# Reading a Nanobody Interface, One Substitution at a Time

The target is a carboxypeptidase regulatory-like domain-containing protein from an Acidobacteriota bacterium, and the binder is a nanobody. Structures and binding outcomes alike are computed, not measured, so read every effect below as a prediction.

Target sequence: MKSAKRFSTLLVSWLIACQSPTAPINTSQVYGRLAGLVTIGPNCPVQQPGQPCPTPPSAYTLRKILVYDEQRTRLLHTVDIDTQGLYAIDLVPARYLVDLKGAGLDRSSDVPKIVEIHANSVTTVNIVIDTGLR

Starting nanobody: DVQLQESGGGSVQAGGSLTLSCTASGLNPFTTLMGWYRQAPGKERELIATIVGVSNANYKDSVQGRFIITRDNTGDNTKSTVTLQMNRLKPEDTAVYYCNTLDVLHDKETWGQGTRVTVSS

Here is the predicted structure of the unmutated complex.
């Protein structure tokens, strides 16, 4: 049976009727804040009692926090992590996808994560990075 | 508890400069973010600048290039002072300015009392 003909015609009609809000907000430049603490470890392949292997400050500069639109179609921001593991960025209120630009064998179960940013408030996302060192 | 002490405000003509200061005590400076908000008459309070650590600043577009936020963690790391240098001020910058701290581990904010800035044309 020839159902394909009707399918094509209906799909085109739907695309034209889209009156989506292409500019949800604007101009008031209202912001919310995304912030969090990043923890990185293990930092050495072998750890011994009494010989700590702390995260060096340079480990944070190798990693970045990525902020995408909710559907992950566009990278909006790359956020630096300070030498203590803290990051923050001001964002227009919306839903975002937060992810990690890692190094080496990094993994984290805290990302990717959908977050909603609200005007004049802070949303906290703490991220634990497993370096894969064993 | 975090204690905030703000200073600096006042009146200035358009094109002038002012410096705001906020000293926070009773915090862990390594897990606490600081920033500045402002509230103009008849408007909602808005976030204008934040700083991560002592070097990573973010700004609202309307103040970028004119305002500079800096932070110094002093003493035995029990105090932080954040400063907002406001240059090339415009009448639209007239507002009450608030210092803010956020303890990211406990998701707890603390607000300053507010500092009035008036820019006359």
């Amino acid at each position: 049976m020839k159902s394909a003909k009707r399918f094509s015609t209906l799909l085109v009609s739907w695309l034209i009727a889209c009156q989506s809000p292409t500019a949800p907000i604007n101009t008031s430049q209202v912001y919310g804040r995304l912030a969090g603490l990043v923890t990185i470890g293990p930092n050495c392949p072998v750890q011994q009692p009494g010989q700590p292997c702390p995260t060096p400050p340079s480990a944070y500069t190798l990693r970045k926090i990525l902020v995408y639109d909710e559907q992950r179609t566009r990278l909006l921001h790359t956020v630096d992590i300070d030498t203590q593991g803290l990051y923050a960025i001001d964002l227009v209120p919306a839903r975002y996808l937060v992810d990690l630009k890692g190094a080496g064998l990094d993994r984290s179960s805290d990302v990717p994560k959908i977050v909603e940013i609200h005007a004049n408030s802070v949303t906290t996302v703490n991220i634990v990075i497993d370096t894969g060192l064993r | 508890d975090v204690q905030l002490q703000e200073s600096g405000g006042g009146s200035v003509q358009a094109g002038g400069s002012l410096t705001l200061s906020c000293t926070a005590s009773g915090l862990n400076p390594f897990t606490t973010l600081m920033g500045w908000y402002r509230q103009a008459p008849g408007k909602e309070r808005e976030l204008i600048a934040t700083i991560v650590g002592v070097s990573n600043a973010n700004y609202k577009d309307s103040v970028q290039g004119r305002f500079i936020i800096t932070r110094d963690n002093t003493g035995d790391n029990t105090k932080s002072t954040v400063t907002l240098q406001m240059n090339r001020l415009k009448p639209e910058d007239t507002a009450v300015y608030y210092c803010n701290t956020l303890d990211v581990l406990h998701d707890k904010e603390t607000w300053g009392q507010g500092t009035r800035v008036t820019v006359s044309s």

Residues are numbered sequentially along each chain, not by an antibody scheme.

How does the starting design sit? Its first loop places Phe30 against the target's Gln84 and Leu33 against the target's Leu86. In the second loop, Thr50 rests on the target's Arg33, while Val52 covers Asp82, Leu86, Tyr87 and Ala88. In the third, Leu102 meets the target's Val122, Val104 meets Leu86, Leu105 meets Leu37, and Asp107 hydrogen-bonds to Thr124. Framework residues add to the edges: Tyr37 and the backbone of Arg45 reach the target's Asn120, Leu47 lies on Arg33, and Lys60 lies on Tyr31.

This design is the first template. Each round is compared with the current template, which changes only when a variant is predicted to beat it.

## Isoleucine in place of Leu33, alanine in place of Leu102

What are these two substitutions, made together, likely to do to binding?

Likely diminish it; the variant is predicted to be worse, and the template stays. Leu33 touches the target's Leu86, and Leu102 touches its Val122. The model places neither replacement reliably, so new contacts can't be read. Alanine's smaller nonpolar surface may be part of the loss, but the pair doesn't show which change matters.

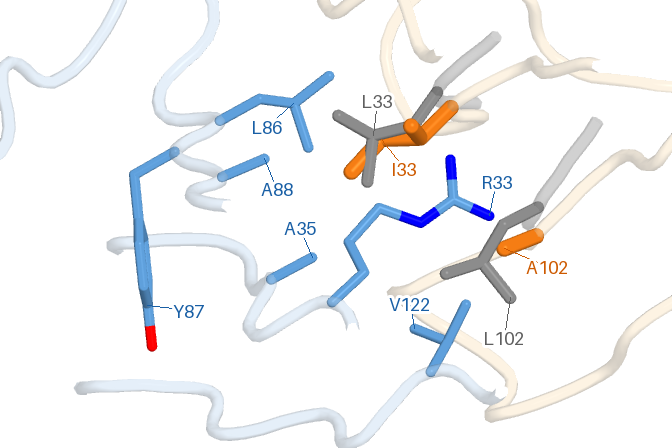
Isoleucine for Leu33 and alanine for Leu102, near the target's Leu86 and Val122; the old side chains are gray, the new ones orange and the target's residues blue. Throughout, dashed lines are the polar contacts of just the one model drawn; the discussion ignores those that don't recur across predictions.

## Glutamate in place of Thr31, tyrosine in place of Val52

Does this pair, one change in the first loop and one in the second, help or hurt?

It hurts, with a large predicted loss, and the template is kept. Thr31 only grazes the target's Leu86, whereas Val52 lies across Asp82, Leu86, Tyr87 and Ala88. Tyrosine is much larger than valine and may not fit the same space. The variant's own contacts are too uncertain to test that, and glutamate's share is unknown.

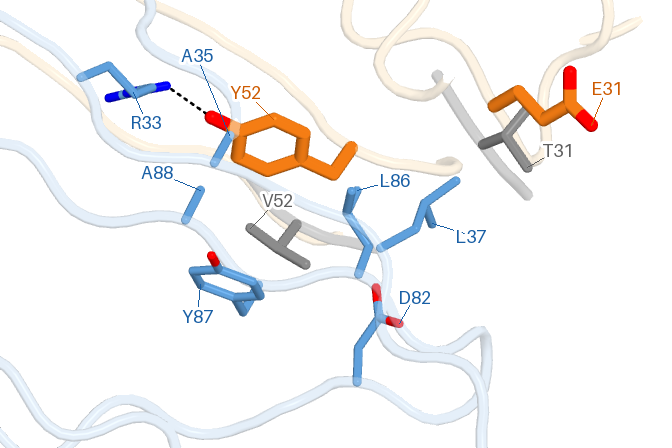
Tyrosine for Val52 and glutamate for Thr31, with the target's Asp82, Leu86, Tyr87 and Ala88 among the residues drawn.

## Serine in place of Thr32, alanine in place of Gly53

Tag this double variant with one of: better, worse, tie.

Worse, by prediction, so the template is unchanged. In the template, Thr32 has slight contact with the target's Leu86, and the backbone of Gly53 hydrogen-bonds to Asp82. Neither new residue is positioned dependably. Both substitutions are small, and the contacts don't explain the loss.

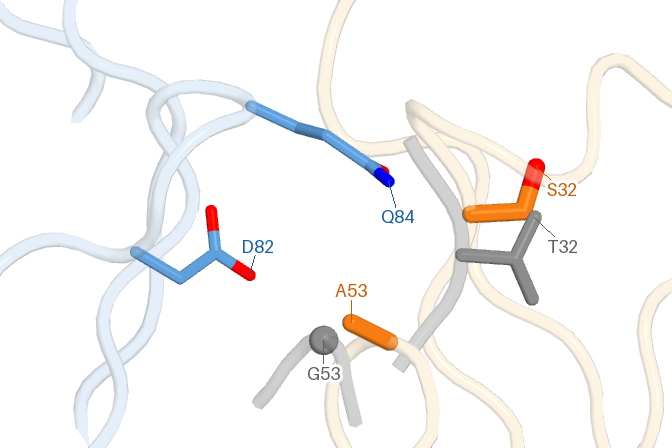
Alanine for Gly53 and serine for Thr32, with the target's Asp82 and Gln84.

## Valine in place of Leu33

Tell me plainly whether this single substitution in the first loop helps or harms the binder's binding.

It helps, and the predicted gain is large; the valine variant becomes the template. Leu33 touched only the target's Leu86, while Val33 touches Arg33, Leu86 and Ala88. Elsewhere, the binder's Asn100 gains a hydrogen bond to the target's Arg33, and Val104 now reaches Ala35. The smaller nonpolar side chain probably suits this crowded spot better.

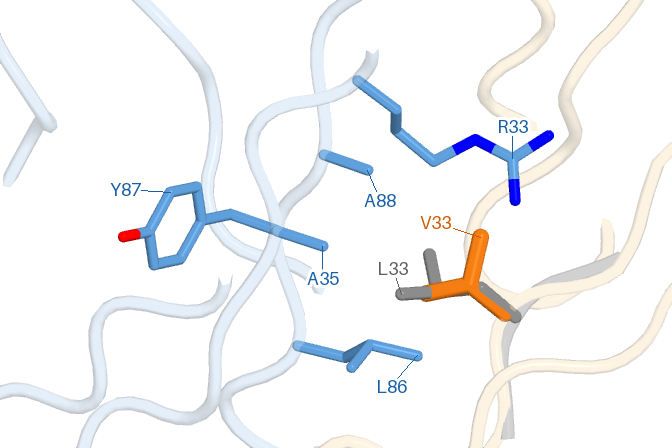
Valine for Leu33, near the target's Arg33, Leu86 and Ala88.

## Glutamate in place of Gly35, tyrosine in place of Asn100

What is this pair likely to do to binding?

Likely diminish it, and by a wide predicted margin; the template stays. Gly35, in the first loop, grazes the target's Arg33, and Asn100, in the third, hydrogen-bonds to that same arginine. Both replacements are much bulkier, which may disturb the fit around Arg33. Their modelled positions are unreliable, and the two effects can't be separated.

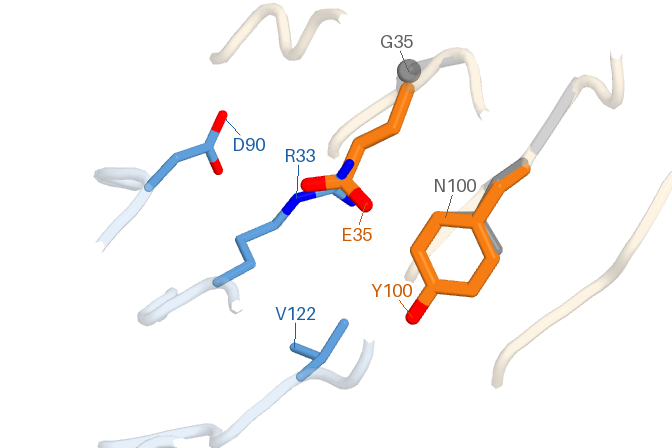
Glutamate for Gly35 and tyrosine for Asn100, laid onto the earlier design's pose, with the target's Arg33, Asp90 and Val122.

## Histidine in place of Val104

Does this third-loop substitution help or hurt?

It hurts, and the predicted drop is large, so the template holds. Val104 is well buried in contacts: it meets the target's Ala35, Gly36, Leu37 and Leu86, and its backbone hydrogen-bonds to Asn126. Histidine is larger and more polar, a likely mismatch for these mostly nonpolar neighbors. No dependable pose shows where it goes instead.

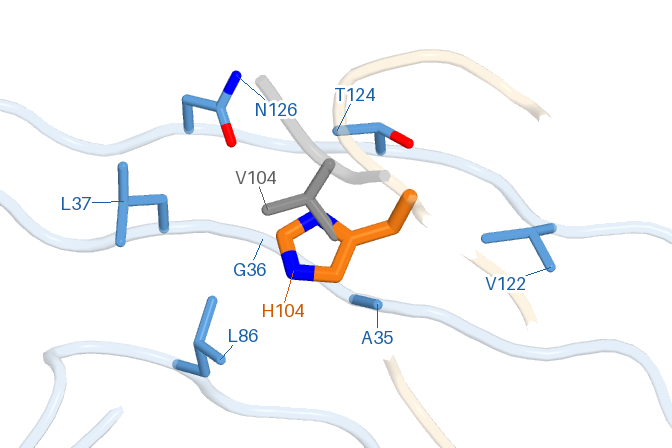
Histidine for Val104, with the target's Ala35, Gly36, Leu37, Leu86 and Asn126 among the residues drawn.

## Asparagine in place of Leu102

Tag this third-loop variant with one of: better, worse, tie.

Worse, and far worse by prediction; the template is retained. Leu102 rests on the target's Val122, one nonpolar side chain against another. Asparagine's polar amide is probably a poor partner for that valine. Here the change stands alone, so the predicted loss belongs to position 102.

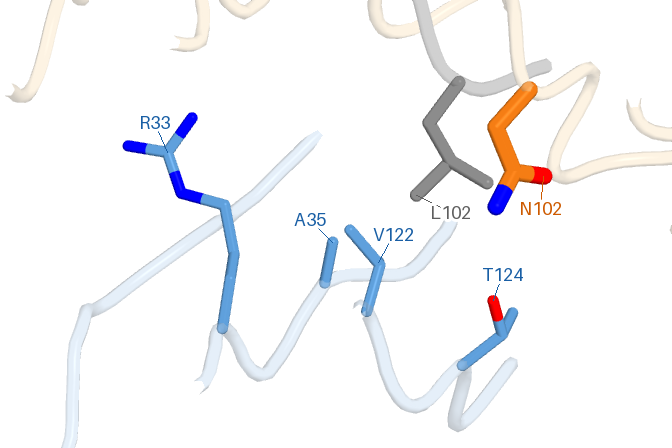
Asparagine for Leu102, with the target's Arg33, Ala35, Val122 and Thr124.

## Leucine in place of Thr50, isoleucine in place of Tyr59

Tell me plainly whether these two second-loop substitutions help or harm the binder's binding.

They harm it, with a large predicted loss, and the template doesn't change. Thr50 hydrogen-bonds to the target's Arg33 and Asp90. Leu50 still touches both, but its side chain can't form hydrogen bonds, a likely part of the cost. Ile59 loses the slight contact Tyr59 had with the target's Tyr31. The binder's Val33, Tyr37 and Leu47 also lose contacts, while the backbone of Gly53 gains a bond to Asp82.

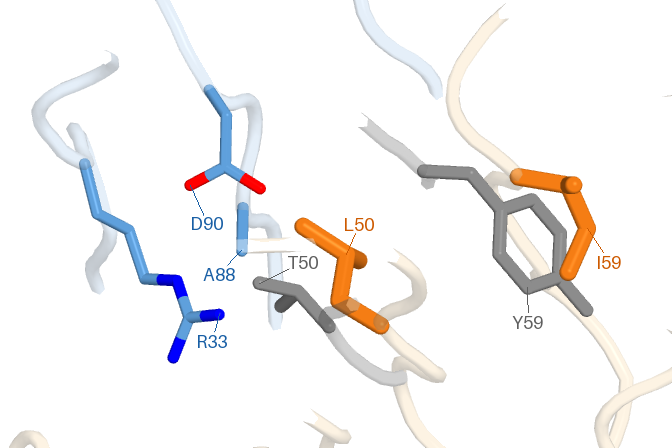
Leucine for Thr50 and isoleucine for Tyr59, with the target's Arg33, Ala88 and Asp90.

## Leucine in place of Phe30, threonine in place of Val104

What is this pair likely to do to binding?

Likely diminish it, and severely by prediction; the template remains. Phe30 covers the target's Gln84, and Val104 has the nonpolar surroundings described earlier. Threonine is close to valine in size but carries a polar hydroxyl, which may suit those surroundings less well. Leucine also removes an aromatic ring at position 30, so the blame can't be assigned.

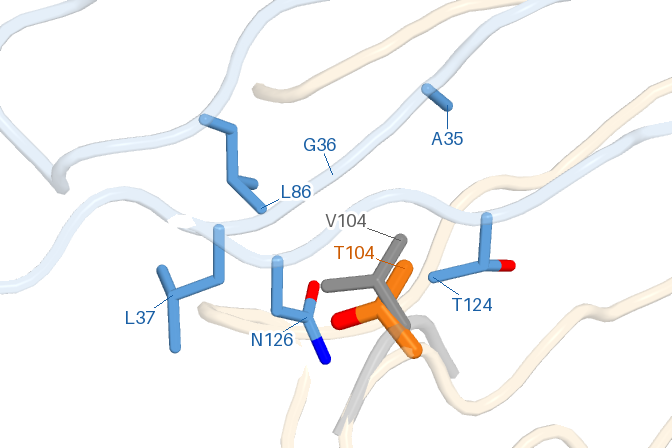
Threonine for Val104, with the target's Ala35, Gly36, Leu37, Leu86, Thr124 and Asn126.

## Proline in place of Leu102

Does proline at this position help or hurt?

It hurts, again with a large predicted loss, so the template stands. Leucine's contact with the target's Val122 is what is at stake. Proline is nonpolar too, but smaller, and may fill the space less well. The variant isn't modelled clearly enough to confirm this.

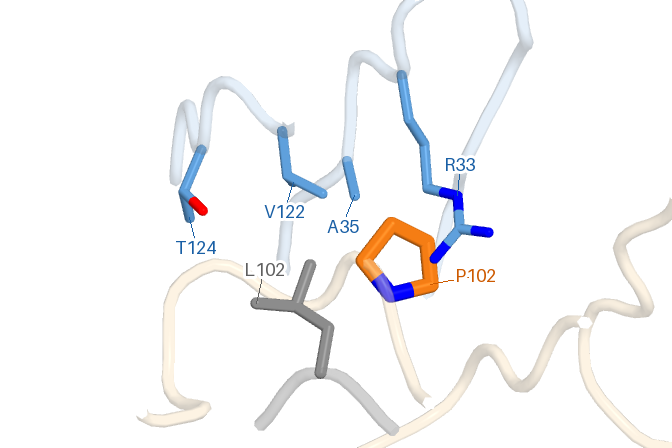
Proline for Leu102, laid onto the earlier design's pose, with the target's Arg33, Ala35, Val122 and Thr124.

## Serine in place of Asn58, lysine in place of His106

Tag this double variant, one change in the second loop and one in the third, with one of: better, worse, tie.

Better, by a plain predicted margin, and both substitutions enter the template. Asn58 skims the target's Ala88, Ile89 and Asp90; Ser58 skims only Asp90. Position 106 has no lasting contact with the target before or after. The contacts therefore don't explain the gain, nor which substitution brings it.

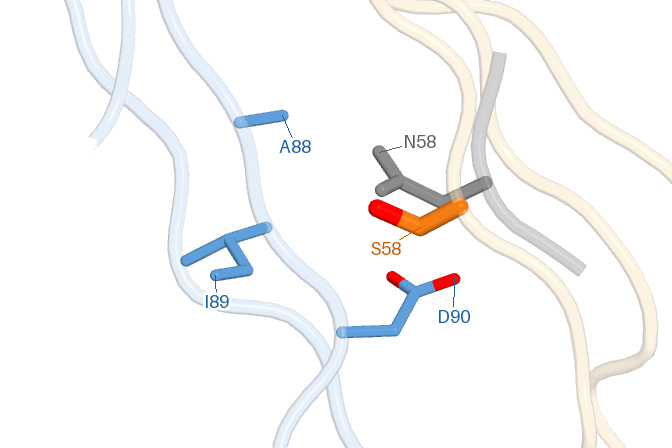
Serine for Asn58, with the target's Ala88, Ile89 and Asp90.

## Tryptophan in place of Val33, isoleucine in place of Leu105

Tell me plainly whether this pair helps or harms the binder's binding.

It harms it, and the predicted loss is large; the template is kept. Val33 sits against the target's Arg33, Leu86 and Ala88, and Leu105 sits against Leu37. Tryptophan is far larger than valine and probably too big for that site. Isoleucine may contribute as well, and neither new side chain has a trustworthy position.

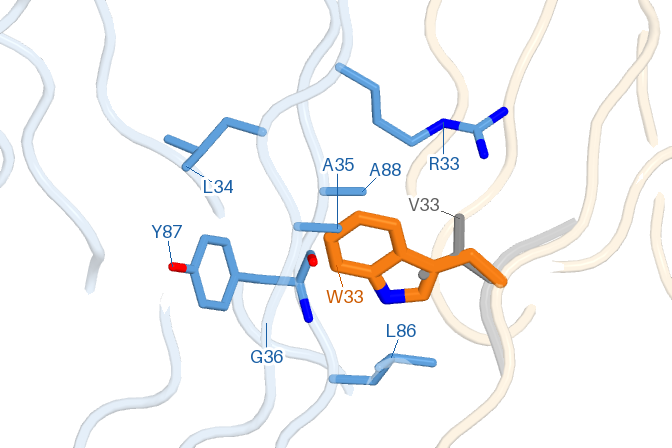
Tryptophan for Val33, laid onto the earlier design's pose, with the target's Arg33, Leu86 and Ala88 among the residues drawn.

## Aspartate in place of Pro29, proline in place of Phe30

What are these neighboring first-loop substitutions likely to do to binding?

Likely diminish it, with another large predicted drop, and the template is unchanged. Pro29 brushes the target's Leu86, a contact Asp29 loses. Pro30 still lies against the target's Gln84, as Phe30 did. So the listed contacts barely change, and they don't account for the size of the loss.

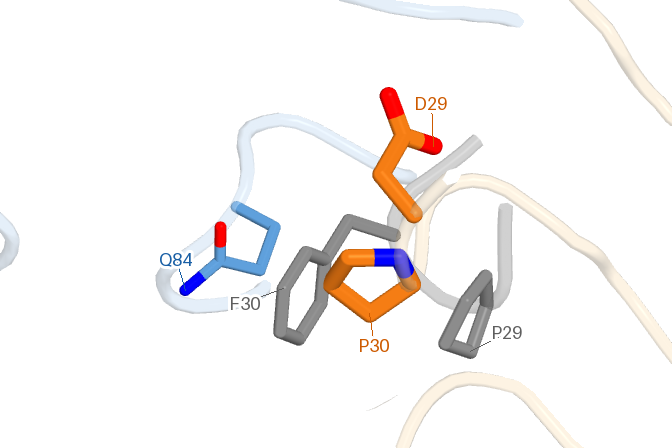
Proline for Phe30 and aspartate for Pro29, with the target's Gln84.

## Serine in place of Gly53, phenylalanine in place of Leu102

Does this pair, spanning the second and third loops, help or hurt?

It helps, by a plain predicted margin, and the variant becomes the template. Phe102 keeps the contact with the target's Val122, and its larger nonpolar surface may strengthen it. Ser53 grazes Asp82 just as Gly53 did. Elsewhere, the binder's Asn56 gains a hydrogen bond to the backbone of the target's Asp80, while Asp107 loses its bond to Thr124. The two substitutions aren't tested apart.

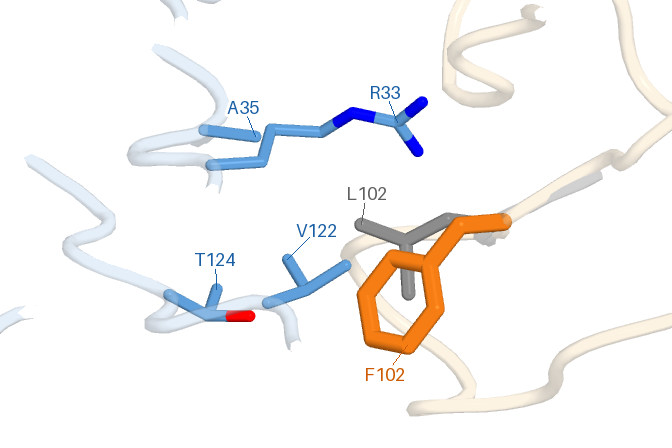
Phenylalanine for Leu102, with the target's Arg33, Ala35, Val122 and Thr124.

## Glutamine in place of Phe30, glutamate in place of Val33

Tag this first-loop double variant with one of: better, worse, tie.

Worse, by a large predicted margin, so the template stays. Phe30 contacts the target's Gln84; Val33 contacts Arg33, Leu86 and Ala88. Glutamate brings a charge next to nonpolar Leu86 and Ala88, which is probably unfavorable even with Arg33 nearby. Glutamine's part is unresolved, and the new poses are uncertain.

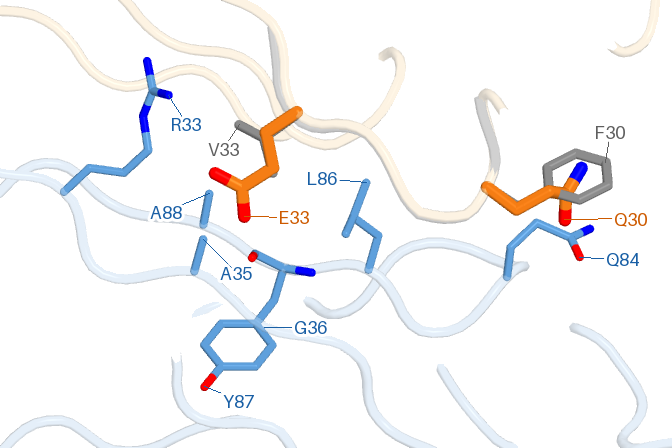
Glutamate for Val33 and glutamine for Phe30, laid onto the earlier design's pose, with the target's Arg33, Gln84, Leu86 and Ala88 among the residues drawn.

## Serine in place of Val52, aspartate in place of Ser58

Tell me plainly whether these second-loop substitutions help or harm the binder's binding.

They harm it, and the predicted loss is large; the template holds. Val52 spans the target's Asp82, Leu86, Tyr87 and Ala88. Ser58, in the current template, touches Ile89 and Asp90 and hydrogen-bonds to the backbone of Asp90. Serine at 52 gives up nonpolar surface, a possible cause, but aspartate at 58 could matter equally.

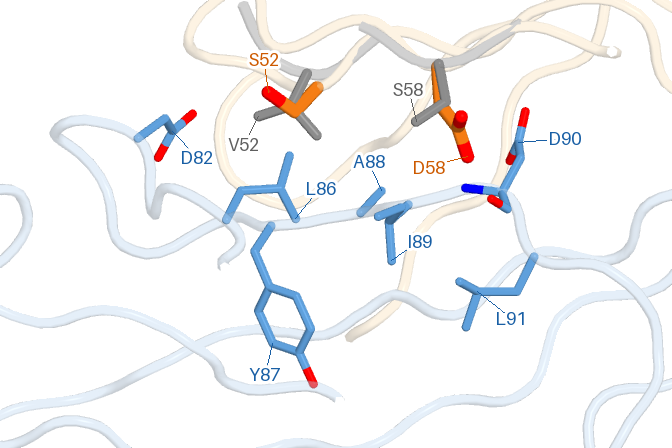
Serine for Val52 and aspartate for Ser58, laid onto the earlier design's pose, with the target's Leu86, Tyr87, Ala88 and Asp90 among the residues drawn.

## Lysine in place of Ser58

What is this single substitution likely to do to binding?

Likely diminish it, by a wide predicted margin, and the template is retained. Lys58 only skims the target's Asp90, losing serine's hydrogen bond and its contact with Ile89. The binder's Leu47, Asn56 and Asn100 lose contacts too. Lysine's opposite charge to Asp90 doesn't rescue binding; its greater length probably disrupts a close fit.

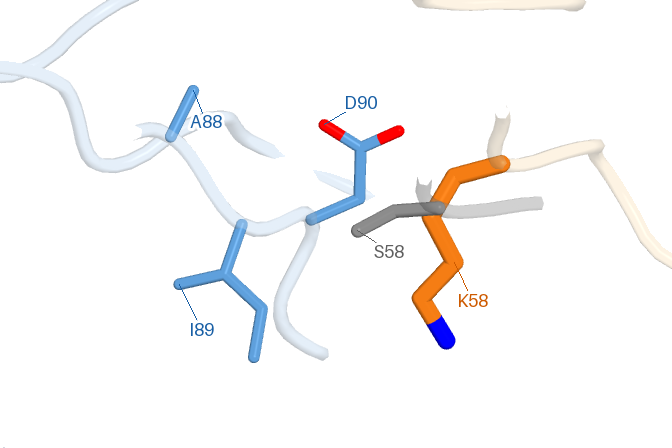
Lysine for Ser58, with the target's Ala88, Ile89 and Asp90.

## The best design

The overall best is the template from the round that paired Ser53 with Phe102. It differs from the start by Val33, Ser53, Ser58, Phe102 and Lys106, and is predicted to bind far better.

Final nanobody: DVQLQESGGGSVQAGGSLTLSCTASGLNPFTTVMGWYRQAPGKERELIATIVSVSNASYKDSVQGRFIITRDNTGDNTKSTVTLQMNRLKPEDTAVYYCNTFDVLKDKETWGQGTRVTVSS

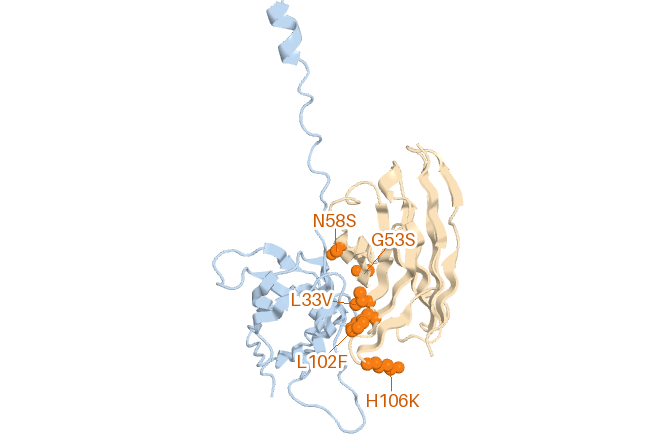
The whole final complex, with the target pale blue, the binder pale orange and the side chains that differ from the start shown as orange spheres.

## What this target wants from a binder

The predictions favor a compact nonpolar core. At position 33, valine is the clearest choice: it beats leucine on its own, while isoleucine, tryptophan and glutamate all appear in losing pairs. Position 104 also favors valine, since histidine alone is costly and threonine loses alongside another change. Valine at 52 looks worth keeping, though tyrosine and serine were tried there only in pairs.

Against the target's Val122, position 102 favors a sizable nonpolar side chain. Asparagine and proline fail alone, alanine fails in a pair, and phenylalanine succeeds beside Ser53. Phe30 also seems worth keeping over Gln84, although each of its replacements came with a partner.

Around the target's Arg33 and Asp90, the predictions favor small polar side chains that can hydrogen-bond: Thr50, Ser58 and Asn100. Lysine at 58 is clearly disfavored; the evidence against leucine at 50, aspartate at 58 and tyrosine at 100 comes from pairs.

What to avoid, then, is polarity or charge in the nonpolar core, excess bulk at 33, and a long side chain at 58. Some questions stay open: whether Ser53 and Lys106 contribute anything themselves, and whether any of these designs truly binds.